# Side-chain swaps in a nanobody against a dehydratase subunit

The starting design is a 125-residue nanobody (VHH) that cannot be placed reliably on its target, the dehydratase medium subunit from Eubacteriales. Every structure here is a prediction, and every binding outcome is computed rather than measured.

Target sequence: MKYHKYEKPSIYIYYSSEIKDISTFNHVLFGIEEEGIPYEVREHKESHSFELSYKAAQDSRLAVGIGIHGSGKITLTFNKLKKGENLFVTTLDSGEEILRNLGANAGRLVKGIAFK

Starting nanobody: QLQLQESGPGLVKPSETLSLTCTVSGGSDPSAFYYDGWIRQPPGKGLEWIGHITLFGYTYYNPSLENRVTISVDTSKNQFSLKLSSVTAADTAVYYCARRAISPKGGDIQFTEYRGQGTLVTVSS

This is the structural model for those sequences.
């Protein structure tokens, strides 16, 4: 794993290697961008979305993780939740507004403000 | 029944550090996740968010203040604190401590804010 000494604390999005076109979850990223919080998107081997989101939250210096399974299941969690516990759950096919709201809520969790 | 109470000096000299403590008491079951922080209201102006500290200890500050502000927590005393360095008369305000907690309401997830009564801090020679 490479380090850059200027790397900002970021929300982590871990997506399954089974997802070949990352544009399918763009609206999640747009939601985080609307809240003005840095994020990083990383490919991981296929695992359940709750395992991906759990690991992402543990690795994130902002302690917020999103996991995206090859089936399209998406989970959002916080590093104080147990593995398998998630604040939000959705799927890639739920529509642009729902995906955007999930991303916004990740940023709002960092800020400590009301969810959408 | 959760209660927050600010404490600290009401008068601070220019260029010194403003230091406040918030004591949290009376809470019931702490099943909600929460963030602890500070807001202020200068005379004749609106509320200004200062910053907060998360359950995992990471801080997020208002960009206009971030180079002068430190928020920290003492979990053993149920307290969190604000330090604002290099104060000027512009920092005269009523300071409030606040907790925002995730509140489960029939399947909805929302933050609920608990706020102290406020304490006036005057920056004056």
């Amino acid at each position: 794993m490479k380090y850059h000494k200027y790397e900002k604390p970021s929300i982590y999005i871990y997506y399954s290697s089974e997802i070949k076109d990352i544009s399918t979850f763009n609206h999640v990223l747009f939601g985080i961008e609307e809240e003005g919080i840095p994020y990083e998107v990383r490919e991981h081997k296929e695992s359940h979305s709750f395992e991906l989101s759990y690991k992402a939250a543990q690795d994130s210096r902002l302690a917020v993780g999103i996991g995206i399974h090859g089936s399209g299941k998406i989970t959002l969690t916080f590093n104080k939740l147990k593995k398998g516990e998630n604040l939000f759950v959705t799927t890639l096919d739920s529509g642009e507004e729902i995906l955007r709201n999930l991303g916004a809520n990740a940023g709002r969790l960092v800020k400590g403000i009301a969810f959408k | 029944q959760l209660q927050l109470q600010e404490s600290g000096p009401g008068l601070v000299k220019p260029s010194e550090t403003l230091s406040l403590t918030c004591t949290v008491s009376g809470g019931s079951d702490p099943s909600a996740f929460y963030y602890d922080g500070w807001i202020r209201q200068p005379p004749g102006k609106g509320l200004e968010w200062i910053g907060h500290i998360t359950l995992f200890g990471y801080t997020y500050y208002n960009p206009s203040l971030e180079n002068r502000v430190t928020i920290s927590v003492d979990t053993s005393k149920n307290q969190f604190s604000l330090k604002l360095s290099s104060v000027t008369a512009a920092d005269t305000a009523v300071y409030y401590c606040a907790r925002r907690a995730i509140s489960p309401k029939g399947g909805d997830i929302q933050f609920t804010e608990y706020r102290g009564q406020g304490t006036l801090v005057t920056v004056s020679s």

Residues are numbered sequentially along each chain, not by an antibody scheme. CDR1, CDR2 and CDR3 are the nanobody's binding loops.

## His52Phe

This step replaces His52 in CDR2, whose contacts are undefined, with phenylalanine. Is the variant a weaker or stronger partner for the target?

Weaker, the prediction suggests. The pose stays uncertain, so no contact explains the drop.

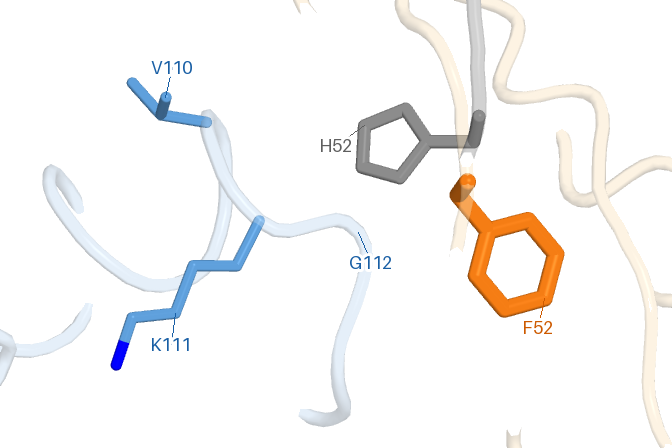
His52Phe, with the old side chain gray, the new one orange, and target residues Val110, Lys111 and Gly112 blue. The close-ups each come from a single predicted structure, whose polar contacts are dashed; the text goes by what most predictions agree on, which may be fewer bonds.

## His52Tyr

The same histidine now becomes tyrosine. Which way does the predicted affinity move?

Downward, again without a settled pose. Both replacements have larger rings than histidine, so its size or its ring nitrogens may matter. His52 stays.

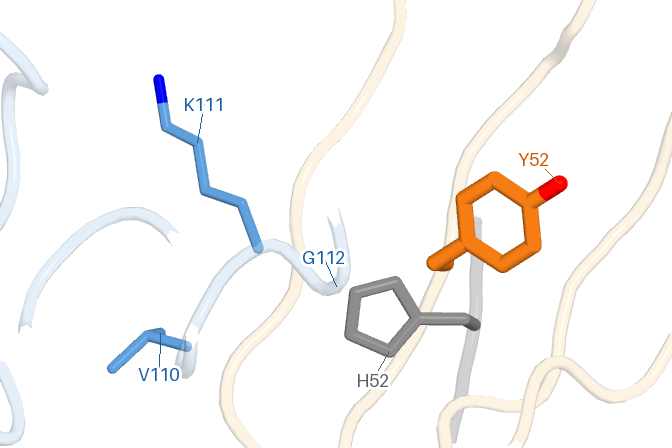
His52Tyr beside target residues Val110, Lys111 and Gly112.

## Tyr58Arg and Tyr60His

Two CDR2 tyrosines with no assignable contacts become arginine and histidine. True or false: the pair changes predicted binding very little.

False; modelled binding deteriorates, and both tyrosines stay. Without a reliable pose or separate swaps, the cause remains open.

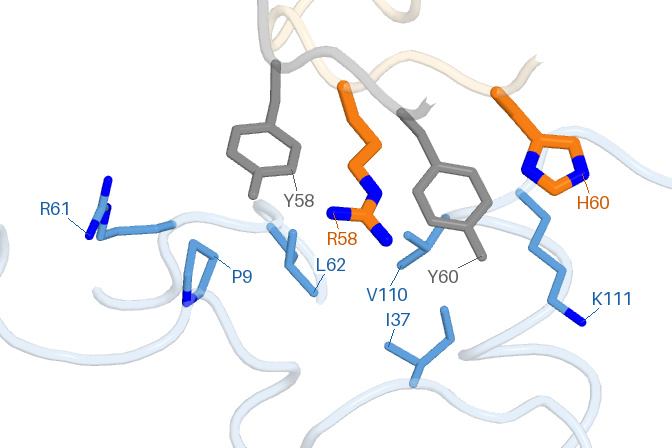
Tyr58Arg and Tyr60His with target residues Pro9, Ile37, Arg61, Leu62, Val110 and Lys111.

## Phe33Gln

In CDR1, Phe33, also without defined partners, gives way to polar glutamine. Does this make a better or a worse binder?

A better one, by prediction, and it becomes the best design so far. The nanobody now takes a definite pose, with Gln33 against the target's Phe78. There is no earlier pose to show what the swap relieves.

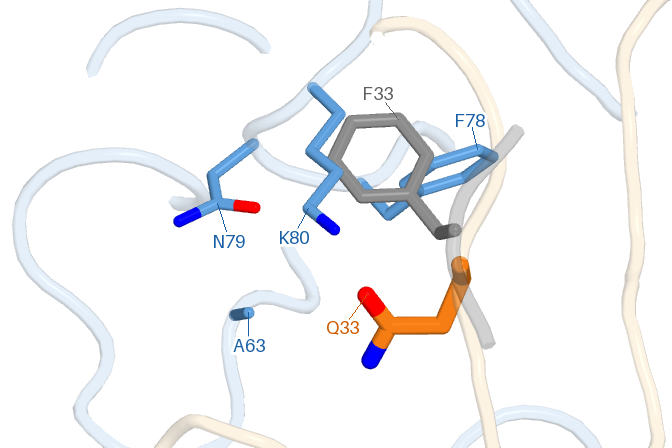
Phe33Gln, with the old binder laid onto the new pose, near target residues Ala63, Phe78, Asn79 and Lys80.

## Tyr35Ile and Phe111Ser

Tyr35 in CDR1 hydrogen-bonds to the backbone of the target's Leu109 and lies against Leu109, Lys111 and Gly112. The nanobody's Phe111, in CDR3, covers the target's Gly112, Ile113 and Phe115. Would one expect isoleucine and serine in their places to bind less well?

Yes, far weaker binding is predicted, and neither swap is kept. The pose becomes uncertain again. Removing both rings probably strips away important support, though their shares cannot be separated.

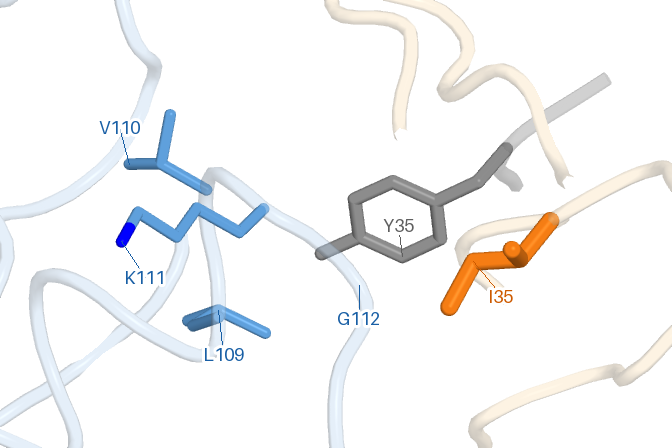
Tyr35Ile beside target residues Leu109, Val110, Lys111 and Gly112.

## Phe56Val

Phe56 in CDR2 rests on the target's Ala63 and Asn79. Is a variant with the smaller valine a weaker or stronger partner?

Stronger, it appears from the model, and the swap is carried forward. Val56 meets the target's Leu62 instead. A compact, branched side chain may fit this target loop more comfortably than a broad ring.

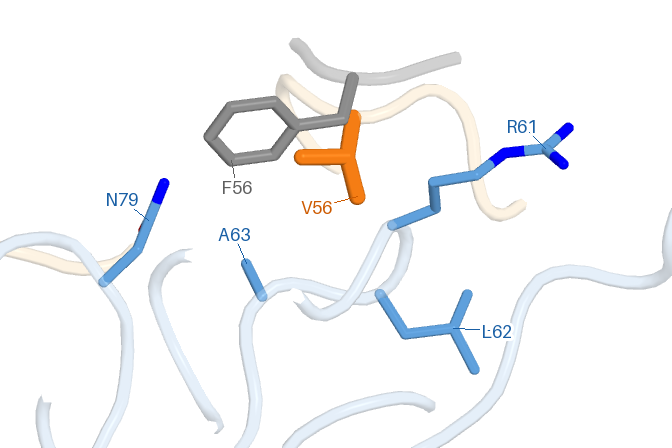
Phe56Val with target residues Arg61, Leu62, Ala63 and Asn79.

## Leu55Ile

Next door in CDR2, Leu55 only grazes the target's Lys80. In which direction does computed affinity move with isoleucine here?

Downward, so leucine stays. Ile55 grazes Lys80 just as lightly, but the nanobody's Val56 loses its contact with the target's Leu62. Branching closer to the backbone may shift the loop at its neighbor's expense.

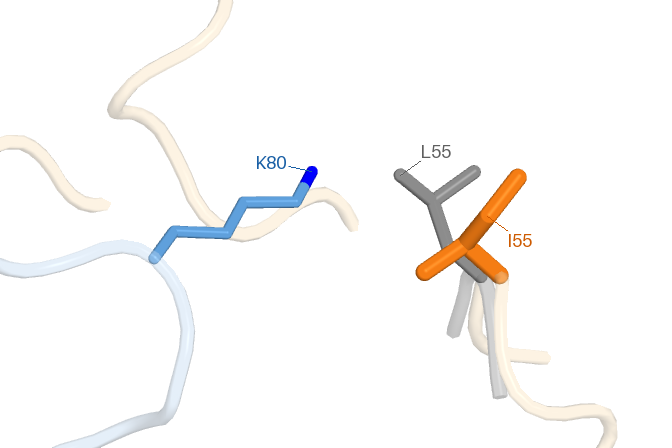
Leu55Ile beside the target's Lys80.

## Gln33Phe and Pro104Val

Gln33, which touches the target's Phe78, returns to phenylalanine. Pro104 in CDR3, lying on the target's Leu81 and Leu87, becomes valine. True or false: predicted binding differs little from that of the best design so far.

False; it improves greatly in the prediction, and both swaps are kept. Phe33 reaches the target's Leu109 as well as Phe78, while Val104 retains proline's partners. The nanobody's Tyr35 and Ile109 lose contact with the target's Lys111 and Phe115, respectively.

The ring plausibly suits this hydrophobic patch, and valine may let CDR3 relax. Yet phenylalanine fared worse than glutamine in the starting design, so context may matter, and neither swap can claim the gain alone.

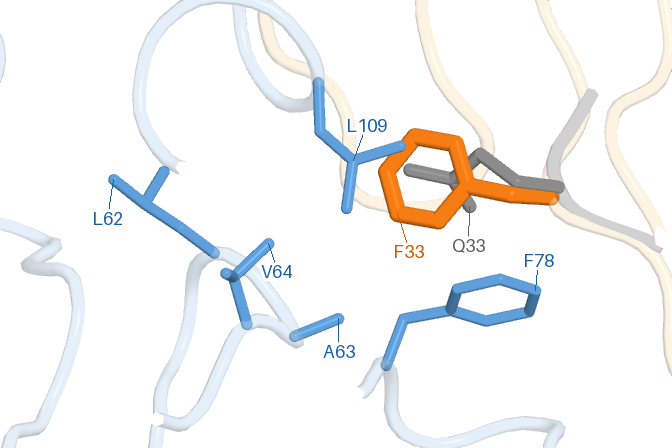
Gln33Phe among target residues Leu62, Ala63, Val64, Phe78 and Leu109.

## Tyr35His

The nanobody's Tyr35 still bonds to the target's Leu109 backbone and touches Gly112. Does histidine, a smaller polar ring, make a better or a worse binder?

A far worse one, as modelled. His35 touches the target's Gly112 and bonds to its backbone instead. The nanobody's His52 also gains a bond there, while its Arg100 loses one. Its Thr54 gains a bond to the target's Val110 backbone and contact with Lys111. The rearranged network seems a poor substitute for tyrosine's reach to Leu109, and Tyr35 stays.

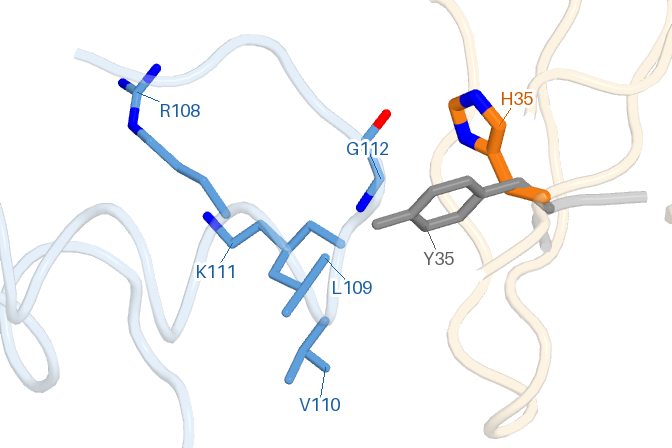
Tyr35His along target residues Arg108 to Gly112.

## Ser31Asp and Tyr35Ala

Ser31 in CDR1, which brushes the target's Phe78, Lys80 and Leu81, becomes aspartate. Tyr35, with its bond to the target's Leu109, shrinks to alanine. Is this variant expected to bind less well?

Yes, weaker binding is predicted, and the pair is dropped. Asp31 brushes the same residues, while Ala35 has no lasting contact. The nanobody's His52, Thr54 and Arg100 change contacts just as they do with His35. That echo suggests the missing tyrosine is responsible, although aspartate's effect is not isolated.

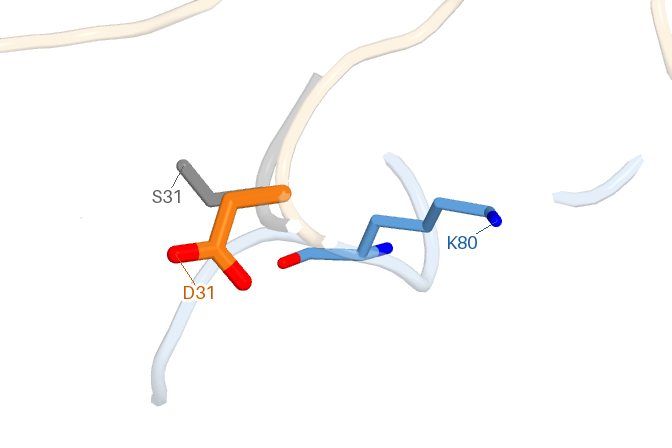
Ser31Asp beside the target's Lys80.

## Leu55Pro

In the best design so far, Leu55 sits against the target's Lys80. Is the proline variant a weaker or stronger partner?

Weaker, according to the prediction, so leucine remains. Pro55 makes no steady contact, and the nanobody's Tyr58 leaves the target's Ile37, Val110 and Lys111 for Pro9. Its Phe33 picks up the target's Ala63 and Lys80, evidently too little to compensate. Like isoleucine, proline seems to disturb other parts of CDR2.

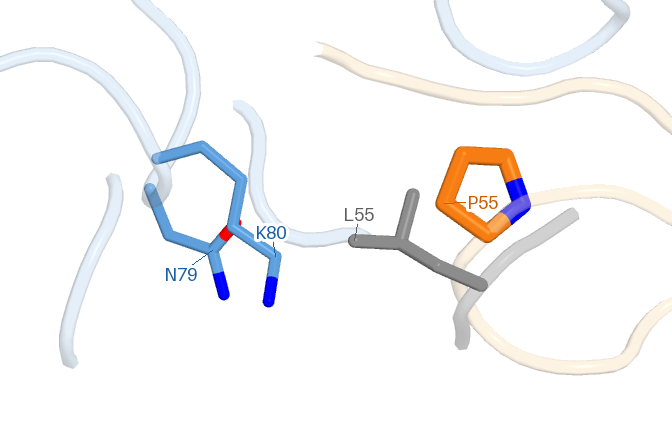
Leu55Pro near target residues Asn79 and Lys80.

## Ile102Trp

Ile102 in CDR3 leans on the target's Phe115. Where does predicted affinity go with bulky tryptophan in its place?

Sharply downward, and isoleucine stays. Trp102 touches the target's Gly112 as well as Phe115, and the nanobody's Phe33, His52 and Leu55 gain contacts. However, its Tyr58, Tyr60 and Phe111 part from the target's Lys111, Ile113 and Phe115, respectively. The large ring probably pries these aromatic residues out of position.

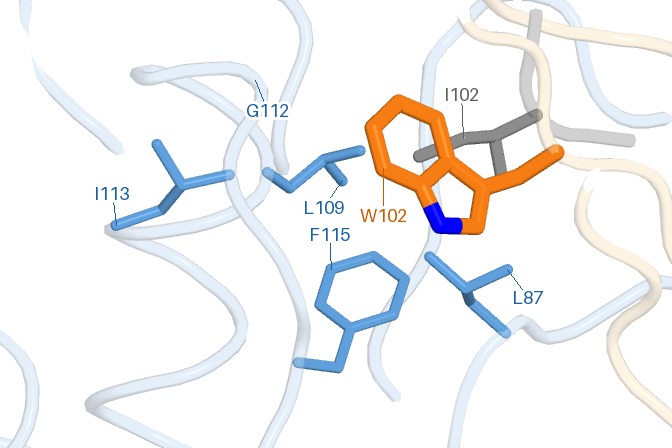
Ile102Trp with target residues Leu87, Leu109, Gly112, Ile113 and Phe115.

## Thr54Asn

Thr54 in CDR2, which scarcely reaches the target's Val110, becomes asparagine. True or false: this changes computed binding very little.

False; predicted binding improves, making this the best design so far. Asn54 hydrogen-bonds to the Val110 backbone, and the nanobody's Phe33 adds contact with the target's Val64. The longer side chain likely reaches that backbone without displacing its neighbors.

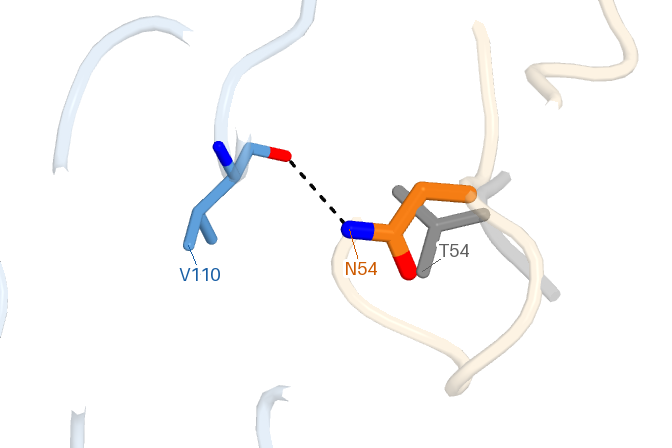
Thr54Asn beside the target's Val110.

## Tyr60Asn

Tyr60 in CDR2 lies across the target's Lys111 and Ile113. Would you judge the asparagine variant a better or a worse binder?

Neither; it is predicted to be comparable, and tyrosine is retained. Asn60 gives up the ring's contacts but bonds to the Lys111 backbone, apparently an even trade.

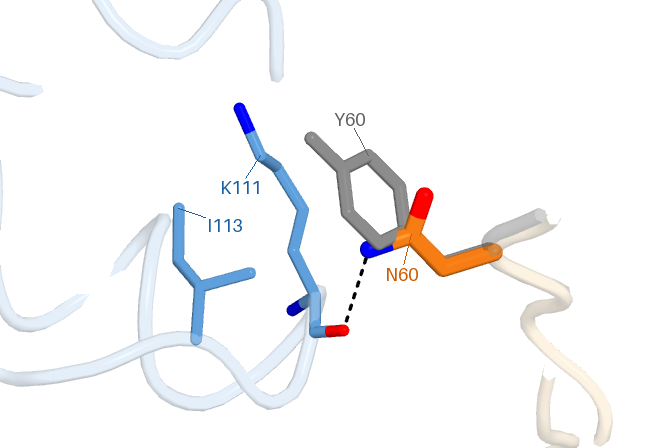
Tyr60Asn with target residues Lys111 and Ile113.

## Tyr35Gln

This step puts flexible glutamine in place of Tyr35, which bonds to the target's Leu109 backbone and rests on Gly112. Should one expect it to bind less well than the best design so far?

Yes, weaker binding is expected, so the swap is dropped. Like histidine, Gln35 bonds to the target's Gly112 backbone instead. A hydrogen bond alone seems insufficient here, and tyrosine's length and ring probably both count.

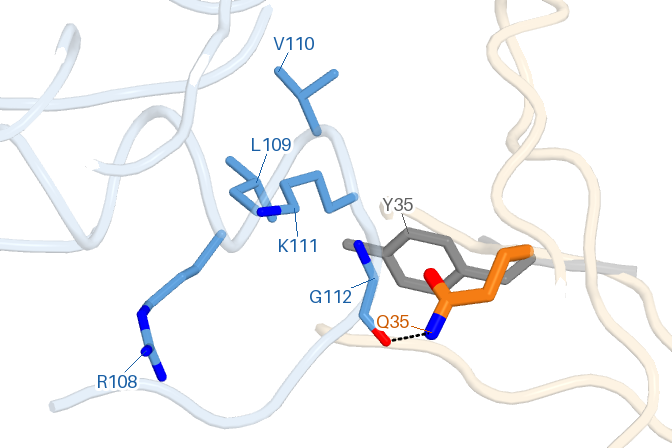
Tyr35Gln along target residues Arg108 to Gly112.

## Asn54Met and Tyr58Met

In CDR2, Asn54 bonds to the target's Val110 backbone, while the nanobody's Tyr58 spans the target's Ile37, Val110 and Lys111. With methionine at both positions, is the nanobody a weaker or stronger partner?

Much weaker, the model indicates, and neither swap is kept. Met54 touches Val110 without the hydrogen bond, and Met58 merely skims the target's Leu62. The nanobody's Phe33 also loses the target's Val64. The missing bond and the missing ring may both contribute.

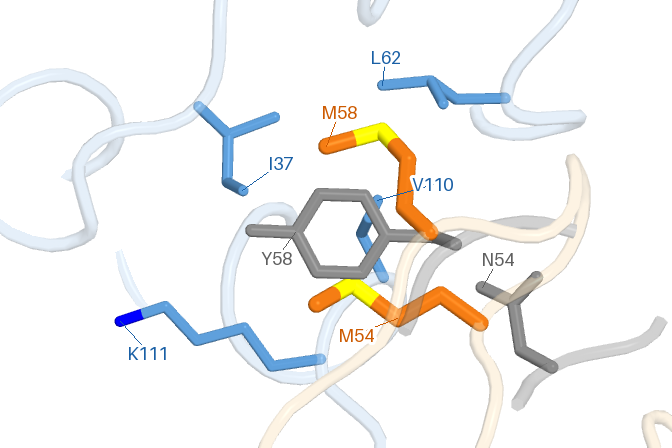
Asn54Met and Tyr58Met with target residues Ile37, Leu62, Val110 and Lys111.

## The final design and what this target wants

The best design overall carries Thr54Asn, Phe56Val and Pro104Val, with position 33 back at its original phenylalanine. It is predicted to bind far better than the start, through a confidently modelled interface.

Final nanobody: QLQLQESGPGLVKPSETLSLTCTVSGGSDPSAFYYDGWIRQPPGKGLEWIGHINLVGYTYYNPSLENRVTISVDTSKNQFSLKLSSVTAADTAVYYCARRAISVKGGDIQFTEYRGQGTLVTVSS

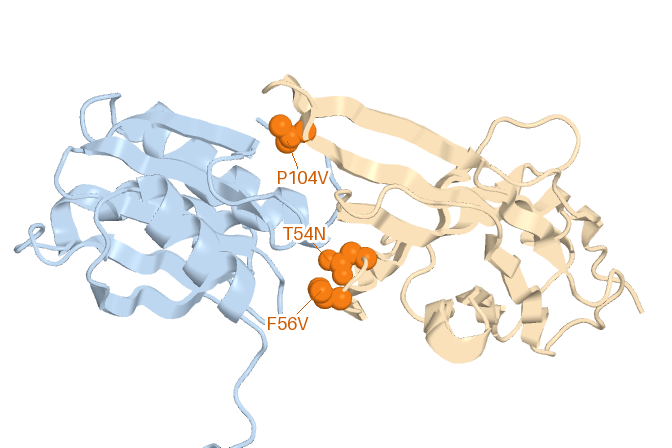
The final complex, with the target pale blue, the nanobody pale orange, and the side chains that differ from the start as orange spheres.

The predictions favor a binder that hydrogen-bonds to the target's backbone where a helix gives way to a loop. The nanobody's Tyr35, Asn54, His52 and Arg100 bond to the target's Leu109, Val110, Lys111 and Gly112, respectively. These positions appear to need polar groups with suitable reach, and every variant lacking Tyr35 fares worse.

Around those bonds, the predictions favor closely fitted hydrophobic side chains. The nanobody's Phe33 covers the target's Val64, Phe78 and Leu109, and its Tyr58 spans the target's Ile37, Val110 and Lys111. Compact Val56 meets the target's Leu62. In CDR3, Val104 and Ile109 share the target patch of Leu81, Leu87 and Phe88, while Ile102 and Phe111 meet the target's Phe115. Binder position 60 accepts either tyrosine or asparagine.

In the binder, the predictions argue against larger rings at 52, tryptophan's bulk at 102, isoleucine or proline at 55, and methionines at 54 and 58 together. Above all, they discourage swaps that gain a local contact while pulling established neighbors away from the target.